# Binder variants against an HPt domain-containing protein from Xanthomonadales

Target, HPt domain-containing protein: MDKLEELRLRYLHSLPQKAADVRAQLQRLQQQPDERALLVELHQQVHRLSGSAPAYGFDAIGALARPIDQRLSEWLRNDDPEIRTAAAVLVATLSGPVDALAEALASAADSPPG

Starting minibinder: SEQEAYNKELIRVFKAFKGNFEFDLKKYKESGNPYHKDAFEEFGVPFLEAAEIVKETMGIDKVIELL

Backbone model:
């Protein structure tokens, strides 16, 4: 077995669970959008995907993760309530993109990279 | 050759995880934000696995060169 391909296959097989984790985190945020810790956790999940997915050649997943990662990073850096979008509005804005990311994660085994 | 293409891809993967690792290390040093420390640890495992594969495939001197 090609060791690099083995690493890629392990990553690929982890993606359905990552999809479930991202979906669960979005659901928690939709119920408690003002909970900063939940936003930090979503950002961590998405940031890891934005780095790891392209490294393993899953460019489509990377392209979906990057804008979400950037938006969360920008929001979390800025604590000024006069400028910053309300957390509930942020979560509503990100719901579509996060759902698309989760779908790409869940279906990656059906359409391997390449 | 097939080996040359494999080695090139392996080096690319190693450098990608090294870059992710170093990015979060730098951000942790700049801010002390534990988020970047946690991300630094999460990228460390794939970085070490990639380094082991480079060592097995191209030797320890190649790992040293790439660091």
């Amino acid at each position: 077995m090609d060791k690099l391909e083995e690493l890629r296959l392990r990553y690929l097989h982890s993606l359905p669970q990552k999809a479930a984790d991202v979906r669960a985190q979005l659901q928690r945020l939709q119920q408690q959008p003002d909970e900063r810790a939940l936003l930090v956790e979503l950002h961590q999940q998405v940031h890891r995907l934005s780095g790891s997915a392209p490294a393993y050649g899953f460019d489509a997943i990377g392209a979906l993760a990057r804008p979400i990662d950037q938006r969360l990073s920008e929001w979390l850096r800025n604590d000024d309530p006069e400028i910053r979008t309300a957390a509930a509005v942020l979560v509503a804005t990100l719901s579509g993109p996060v759902d698309a990311l989760a779908e790409a994660l869940a279906s990656a085994a059906d359409s391997p990279p390449g | 050759s097939e080996q040359e293409a494999y080695n090139k891809e392996l080096i690319r993967v190693f450098k990608a995880f090294k870059g992710n690792f170093e990015f979060d290390l730098k951000k942790y040093k700049e801010s002390g934000n534990p988020y970047h420390k946690d991300a630094f640890e999460e990228f460390g495992v794939p970085f070490l696995e990639a380094a082991e594969i480079v060592k097995e495939t191209m030797g320890i001197d190649k790992v040293i060169e790439l660091l």

All structures and binding outcomes are predictions from modelled interfaces, not measurements.

(1) The binder mutation p.Phe23Trp was predicted to be harmless, with no advantage over the starting design, which remained the reference (the best design so far). Phe23, in helix 1, only grazed target His47, whereas the larger tryptophan rested against it. Meanwhile, binder Tyr35 exchanged its contact with His47 for one with target Arg48, so packing may have been redistributed more than added.

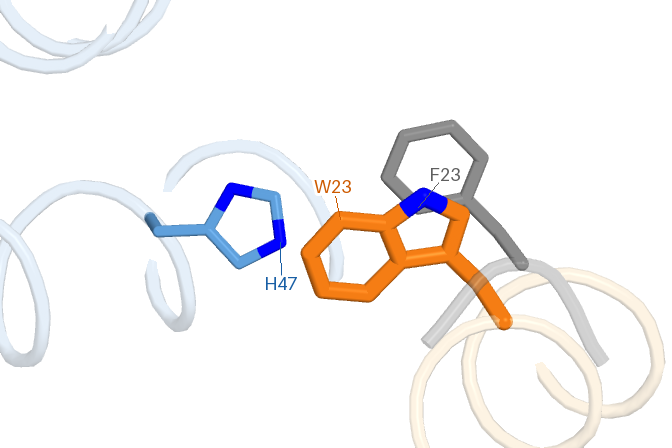
Close-up of p.Phe23Trp, with the old side chain in gray, the new one in orange and target His47 in blue. Dashes in these pictures mark polar contacts in a single prediction; a bond that most other predictions lack is treated as absent in the text.

(2) Predicted affinity was essentially unchanged by p.Leu10Ile, and the mutation was not kept. Both leucine and isoleucine at this helix 1 position made only marginal contact with target Leu4. Moving the branch point of the side chain apparently brought no useful extra hydrophobic surface against the target.

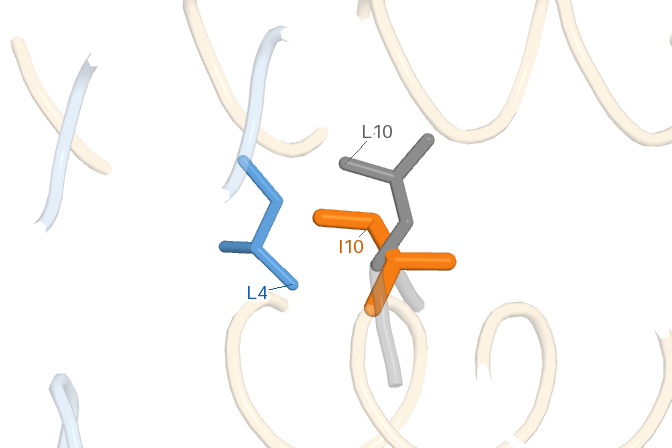
The p.Leu10Ile site, shown with target Leu4.

(3) The p.Tyr35His mutation was expected to leave affinity about the same, and the reference stood. Tyr35, in helix 2, lay against target Gln44 and His47. Histidine kept the Gln44 contact, added a hydrogen bond to it and formed another through its backbone to target Arg48, but no longer packed against His47. The polar gains may have balanced the lost packing.

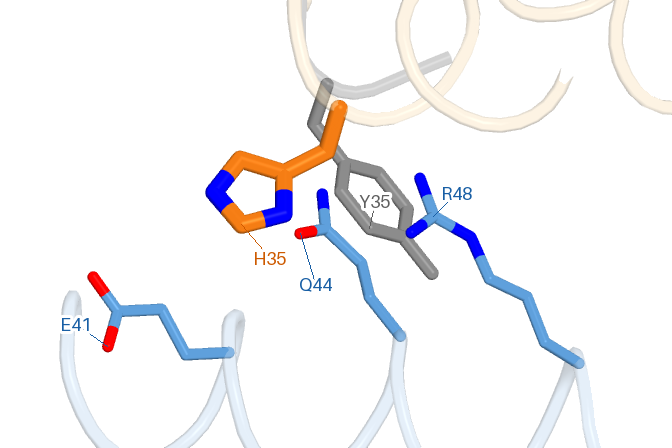
View of p.Tyr35His with target Glu41, Gln44 and Arg48, the old binder superimposed on the new pose.

(4) With p.Ile53Leu, predicted affinity stayed level with the reference, so isoleucine was retained. Ile53, in helix 2, contacted target Lys3, and leucine reached both Lys3 and the neighbouring Leu4. Either aliphatic residue seemed adequate beside the hydrocarbon portion of the lysine.

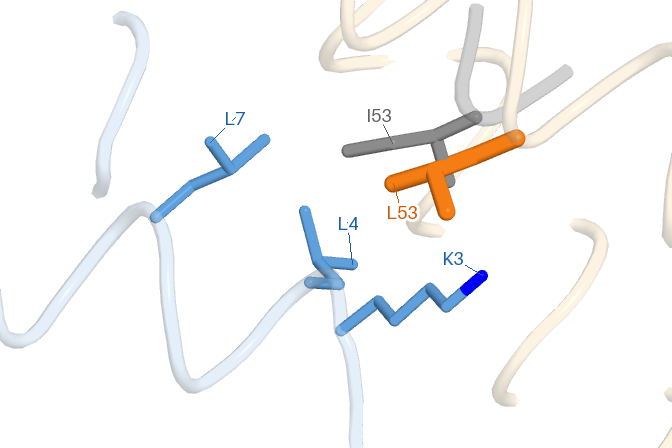
The p.Ile53Leu mutation beside target Lys3, Leu4 and Leu7.

(5) The p.Ser31Thr mutation was predicted to be neutral and was not carried forward. Neither residue at this helix 1 position made a persistent contact with the target, so the added methyl group presumably had nothing to act on across the interface.

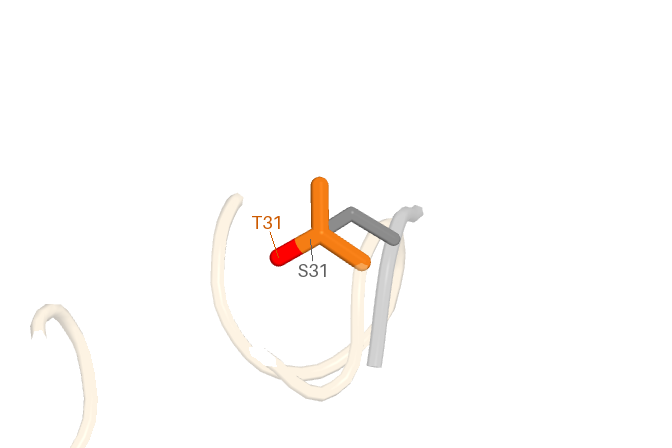
Close-up of p.Ser31Thr, with no target residue near enough to be drawn.

(6) Predicted affinity increased greatly with p.Glu42Tyr, and this design became the reference. Glu42, in helix 2, had lain against target Arg48 without forming a salt bridge, despite their opposite charges. Tyrosine contacted the same arginine, and binder Asp24 gained a contact with target His47. An aromatic ring offers arginine a broad surface and the possibility of a cation–π interaction, which plausibly suited this site better than an unpaired carboxylate.

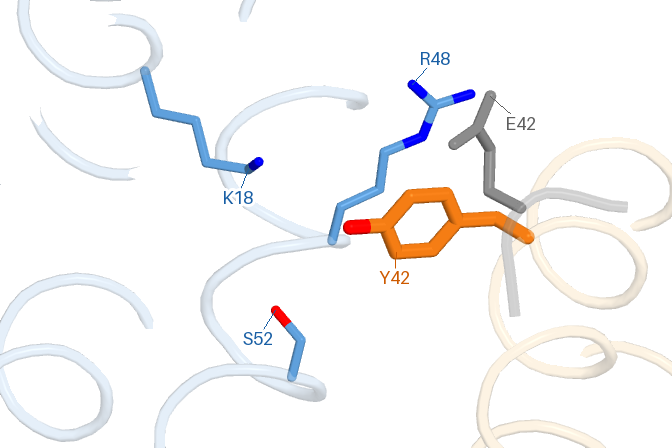
The p.Glu42Tyr site with target Lys18, Arg48 and Ser52.

(7) Adding p.Phe21Val was expected to enhance affinity, and it joined Tyr42 in the reference. Neither phenylalanine nor valine at this helix 1 position engaged the target consistently. Elsewhere, binder Phe23 settled against target His47, and binder Tyr35 gained a hydrogen bond to the backbone of target His43. The effect was therefore probably indirect, perhaps because the smaller side chain let the binder helices sit differently.

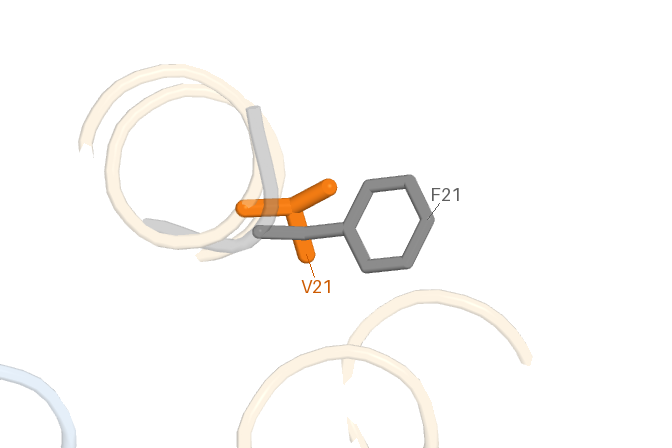
Close-up of p.Phe21Val, with no target residue within drawing distance.

(8) The p.Tyr42Thr mutation was predicted to be very harmful, and tyrosine stayed. Threonine still touched target Arg48, but the Phe23 contact and Tyr35 hydrogen bond that the binder had gained in design 7 disappeared. New contacts from binder Glu9 to target Arg8 and from binder Phe43 to target Ser52 did not compensate. Since glutamate and threonine both reached Arg48 yet fared far worse than tyrosine, the large aromatic surface was probably what mattered.

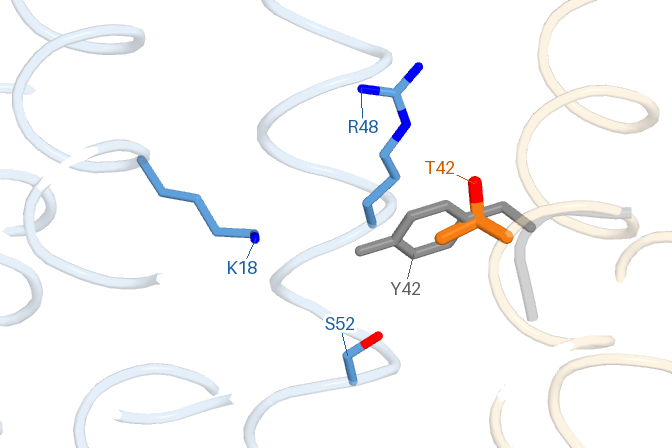
Target Lys18, Arg48 and Ser52 around the p.Tyr42Thr mutation.

(9) Little change in affinity was expected from p.Asn20Leu, which was not adopted. Asn20, in helix 1, sat against target Gly51 and hydrogen-bonded to its backbone, whereas leucine kept only the packing. Binder Phe23 and Asp24 also lost contact with target His47, and binder Tyr35 lost its bond to the target His43 backbone. The contacts did not explain why these losses were tolerated.

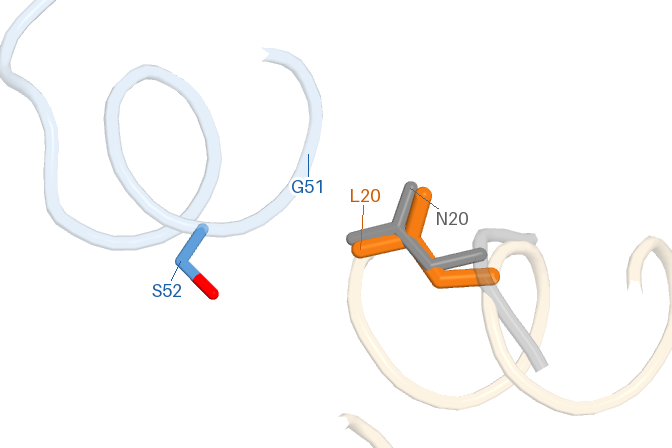
The p.Asn20Leu site next to target Gly51 and Ser52.

(10) The design carrying p.Arg12Phe roughly matched the reference in predicted affinity and did not replace it. Arg12, in helix 1, hydrogen-bonded to the backbone of target Pro54 and Ala55 but lay near the like charge of target Arg8. Phenylalanine simply leaned on Ala55, while binder Glu9 lost contact with target Leu4 and binder Tyr35 lost its bond to the target His43 backbone. Relief of charge repulsion may have offset the lost interactions.

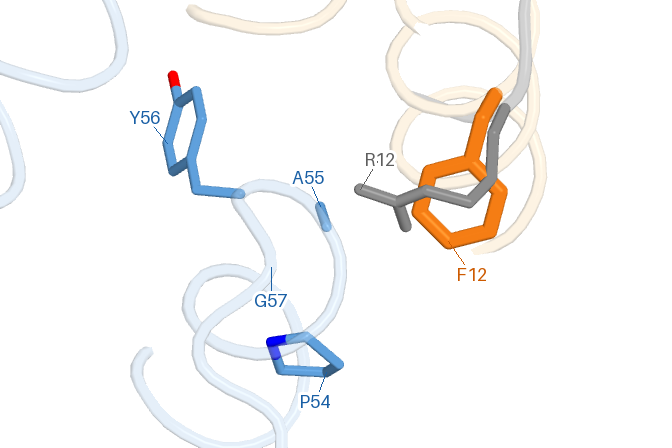
View of p.Arg12Phe with target Pro54, Ala55, Tyr56 and Gly57.

(11) The p.Tyr35Phe mutation was predicted to be helpful and entered the reference alongside Val21 and Tyr42. Tyr35 had packed against target His43, Gln44 and His47 and hydrogen-bonded to His43, including its backbone. Phenylalanine preserved the packing without those bonds. The ring thus appeared to be the useful part, and the hydroxyl may have cost more to strip of water than its bonds repaid.

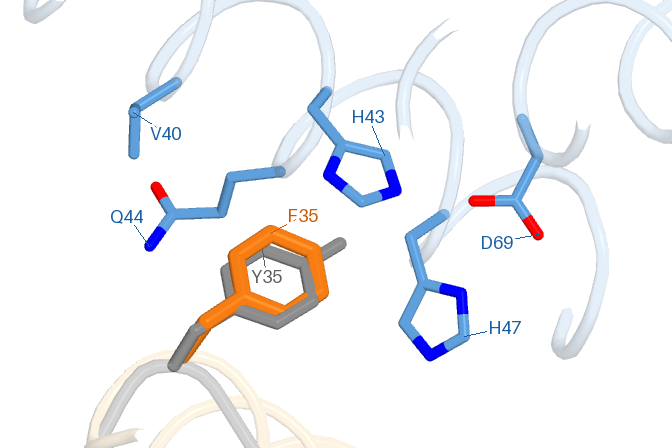
The p.Tyr35Phe site with target Val40, His43, Gln44, His47 and Asp69.

(12) Predicted affinity decreased sharply with p.Phe35Lys, so phenylalanine was retained. Its ring had covered target His43, Gln44 and His47, but the lysine design could not be placed reliably on the target, leaving its contacts unknown. A flexible, charged chain was probably a poor substitute at a site that had accepted the flat rings of histidine, tyrosine and phenylalanine.

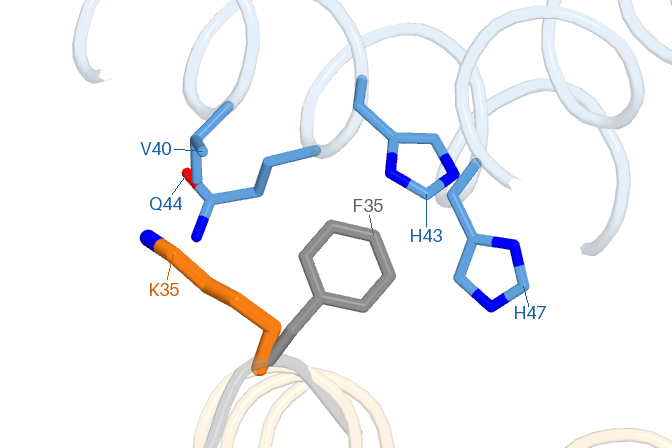
The p.Phe35Lys variant overlaid on the earlier design's pose, with target Val40, His43, Gln44 and His47.

(13) The p.Asp38His mutation was predicted to be harmless but offered no gain, and the reference was unchanged. Asp38, in helix 2, formed a hydrogen bond with target Gln44 and a salt bridge with target Arg48, whereas histidine merely brushed Arg48. These polar interactions may have contributed little overall, as often happens when water competes for the same groups.

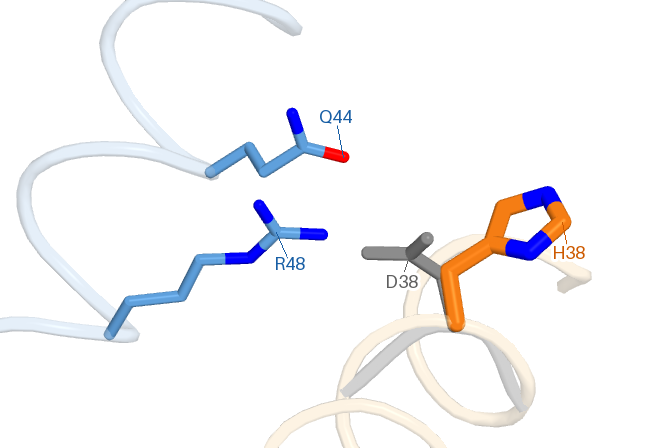
Close-up of p.Asp38His with target Gln44 and Arg48.

(14) Introducing p.Phe43Asn was expected to reduce affinity, and the mutation was dropped. Phe43, in helix 2, nestled against target His47, Arg48 and Gly51, while asparagine made no lasting contact. Because glycine lacks a side chain, it can leave a hollow on a helix surface, which the bulky ring probably covered and the short polar amide could not.

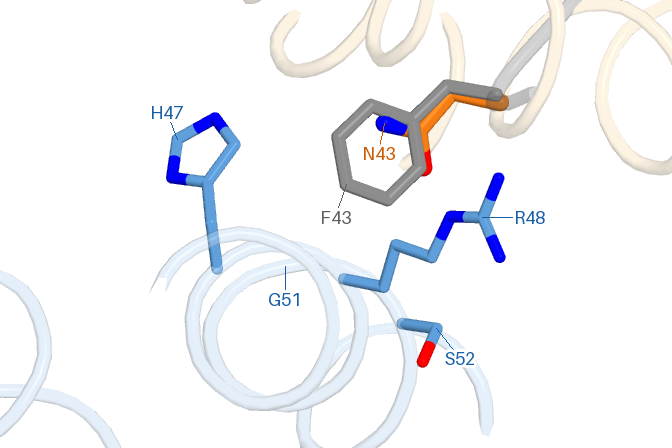
The p.Phe43Asn site facing target His47, Arg48, Gly51 and Ser52.

(15) Predicted affinity held steady with p.Phe23Tyr, and the reference kept phenylalanine. Both rings lay against target His47, and the hydroxyl added no new interaction. Together with the tryptophan of design 1, tested on an earlier reference, this suggested little preference among aromatic residues here.

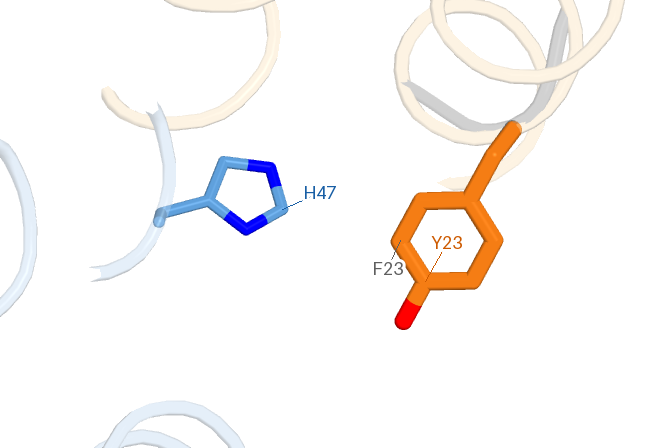
The p.Phe23Tyr mutation beside target His47.

(16) No appreciable effect on affinity was predicted for p.Glu49Ala, which was not kept. Glu49, in helix 2, contacted target Leu7 and formed a salt bridge with target Arg10. Alanine preserved only the Leu7 contact, suggesting that the charge pair was dispensable.

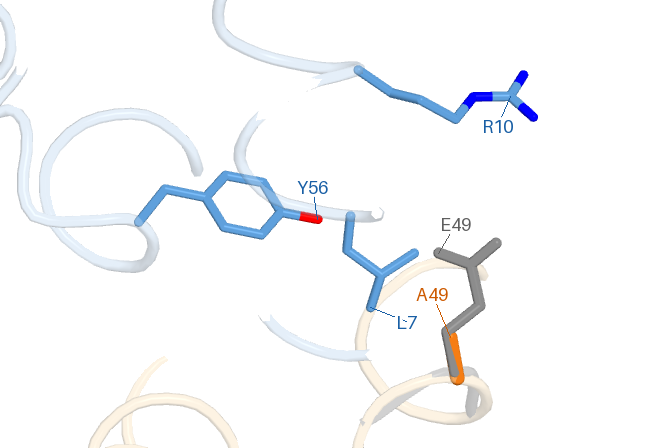
View of p.Glu49Ala with target Leu7, Arg10 and Tyr56.

The best overall was design 11, p.Phe21Val + p.Tyr35Phe + p.Glu42Tyr, which had a confidently modelled interface and far higher predicted affinity than the starting minibinder.

Final sequence: SEQEAYNKELIRVFKAFKGNVEFDLKKYKESGNPFHKDAFEYFGVPFLEAAEIVKETMGIDKVIELL

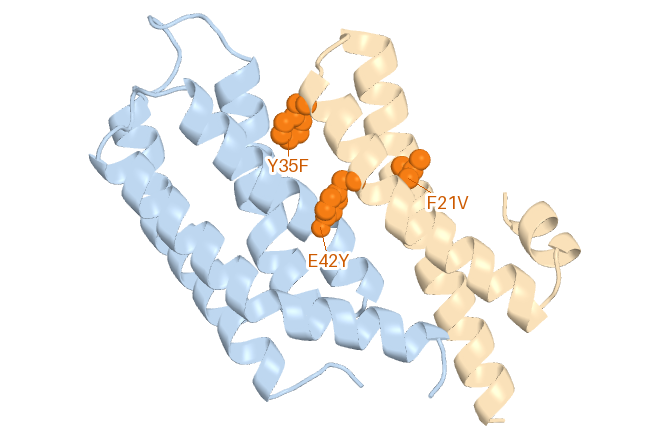
The whole final complex, with the target in pale blue, the binder in pale orange and the side chains that differ from the start as orange spheres.

The predictions favored a binder that presented aromatic rings from helix 2 to the target helix spanning His43 to Gly51. Binder position 42 did best with tyrosine against target Arg48, position 35 with phenylalanine across target His43, Gln44 and His47, and position 43 with phenylalanine over target His47, Arg48 and Gly51. Valine was preferred to phenylalanine at binder position 21, probably for indirect reasons. Binder Tyr6 and Val13 also contacted target Leu4, and binder Ala16 and Phe17 contacted target Ala55, but these positions were not varied.

The predictions were largely indifferent to conservative mutations at binder positions 10, 23, 31 and 53, and to removing the polar interactions of positions 12, 20, 38 or 49 one position at a time. They argued against giving up the helix 2 rings for small polar or charged side chains, specifically lysine at 35, glutamate or threonine at 42 and asparagine at 43.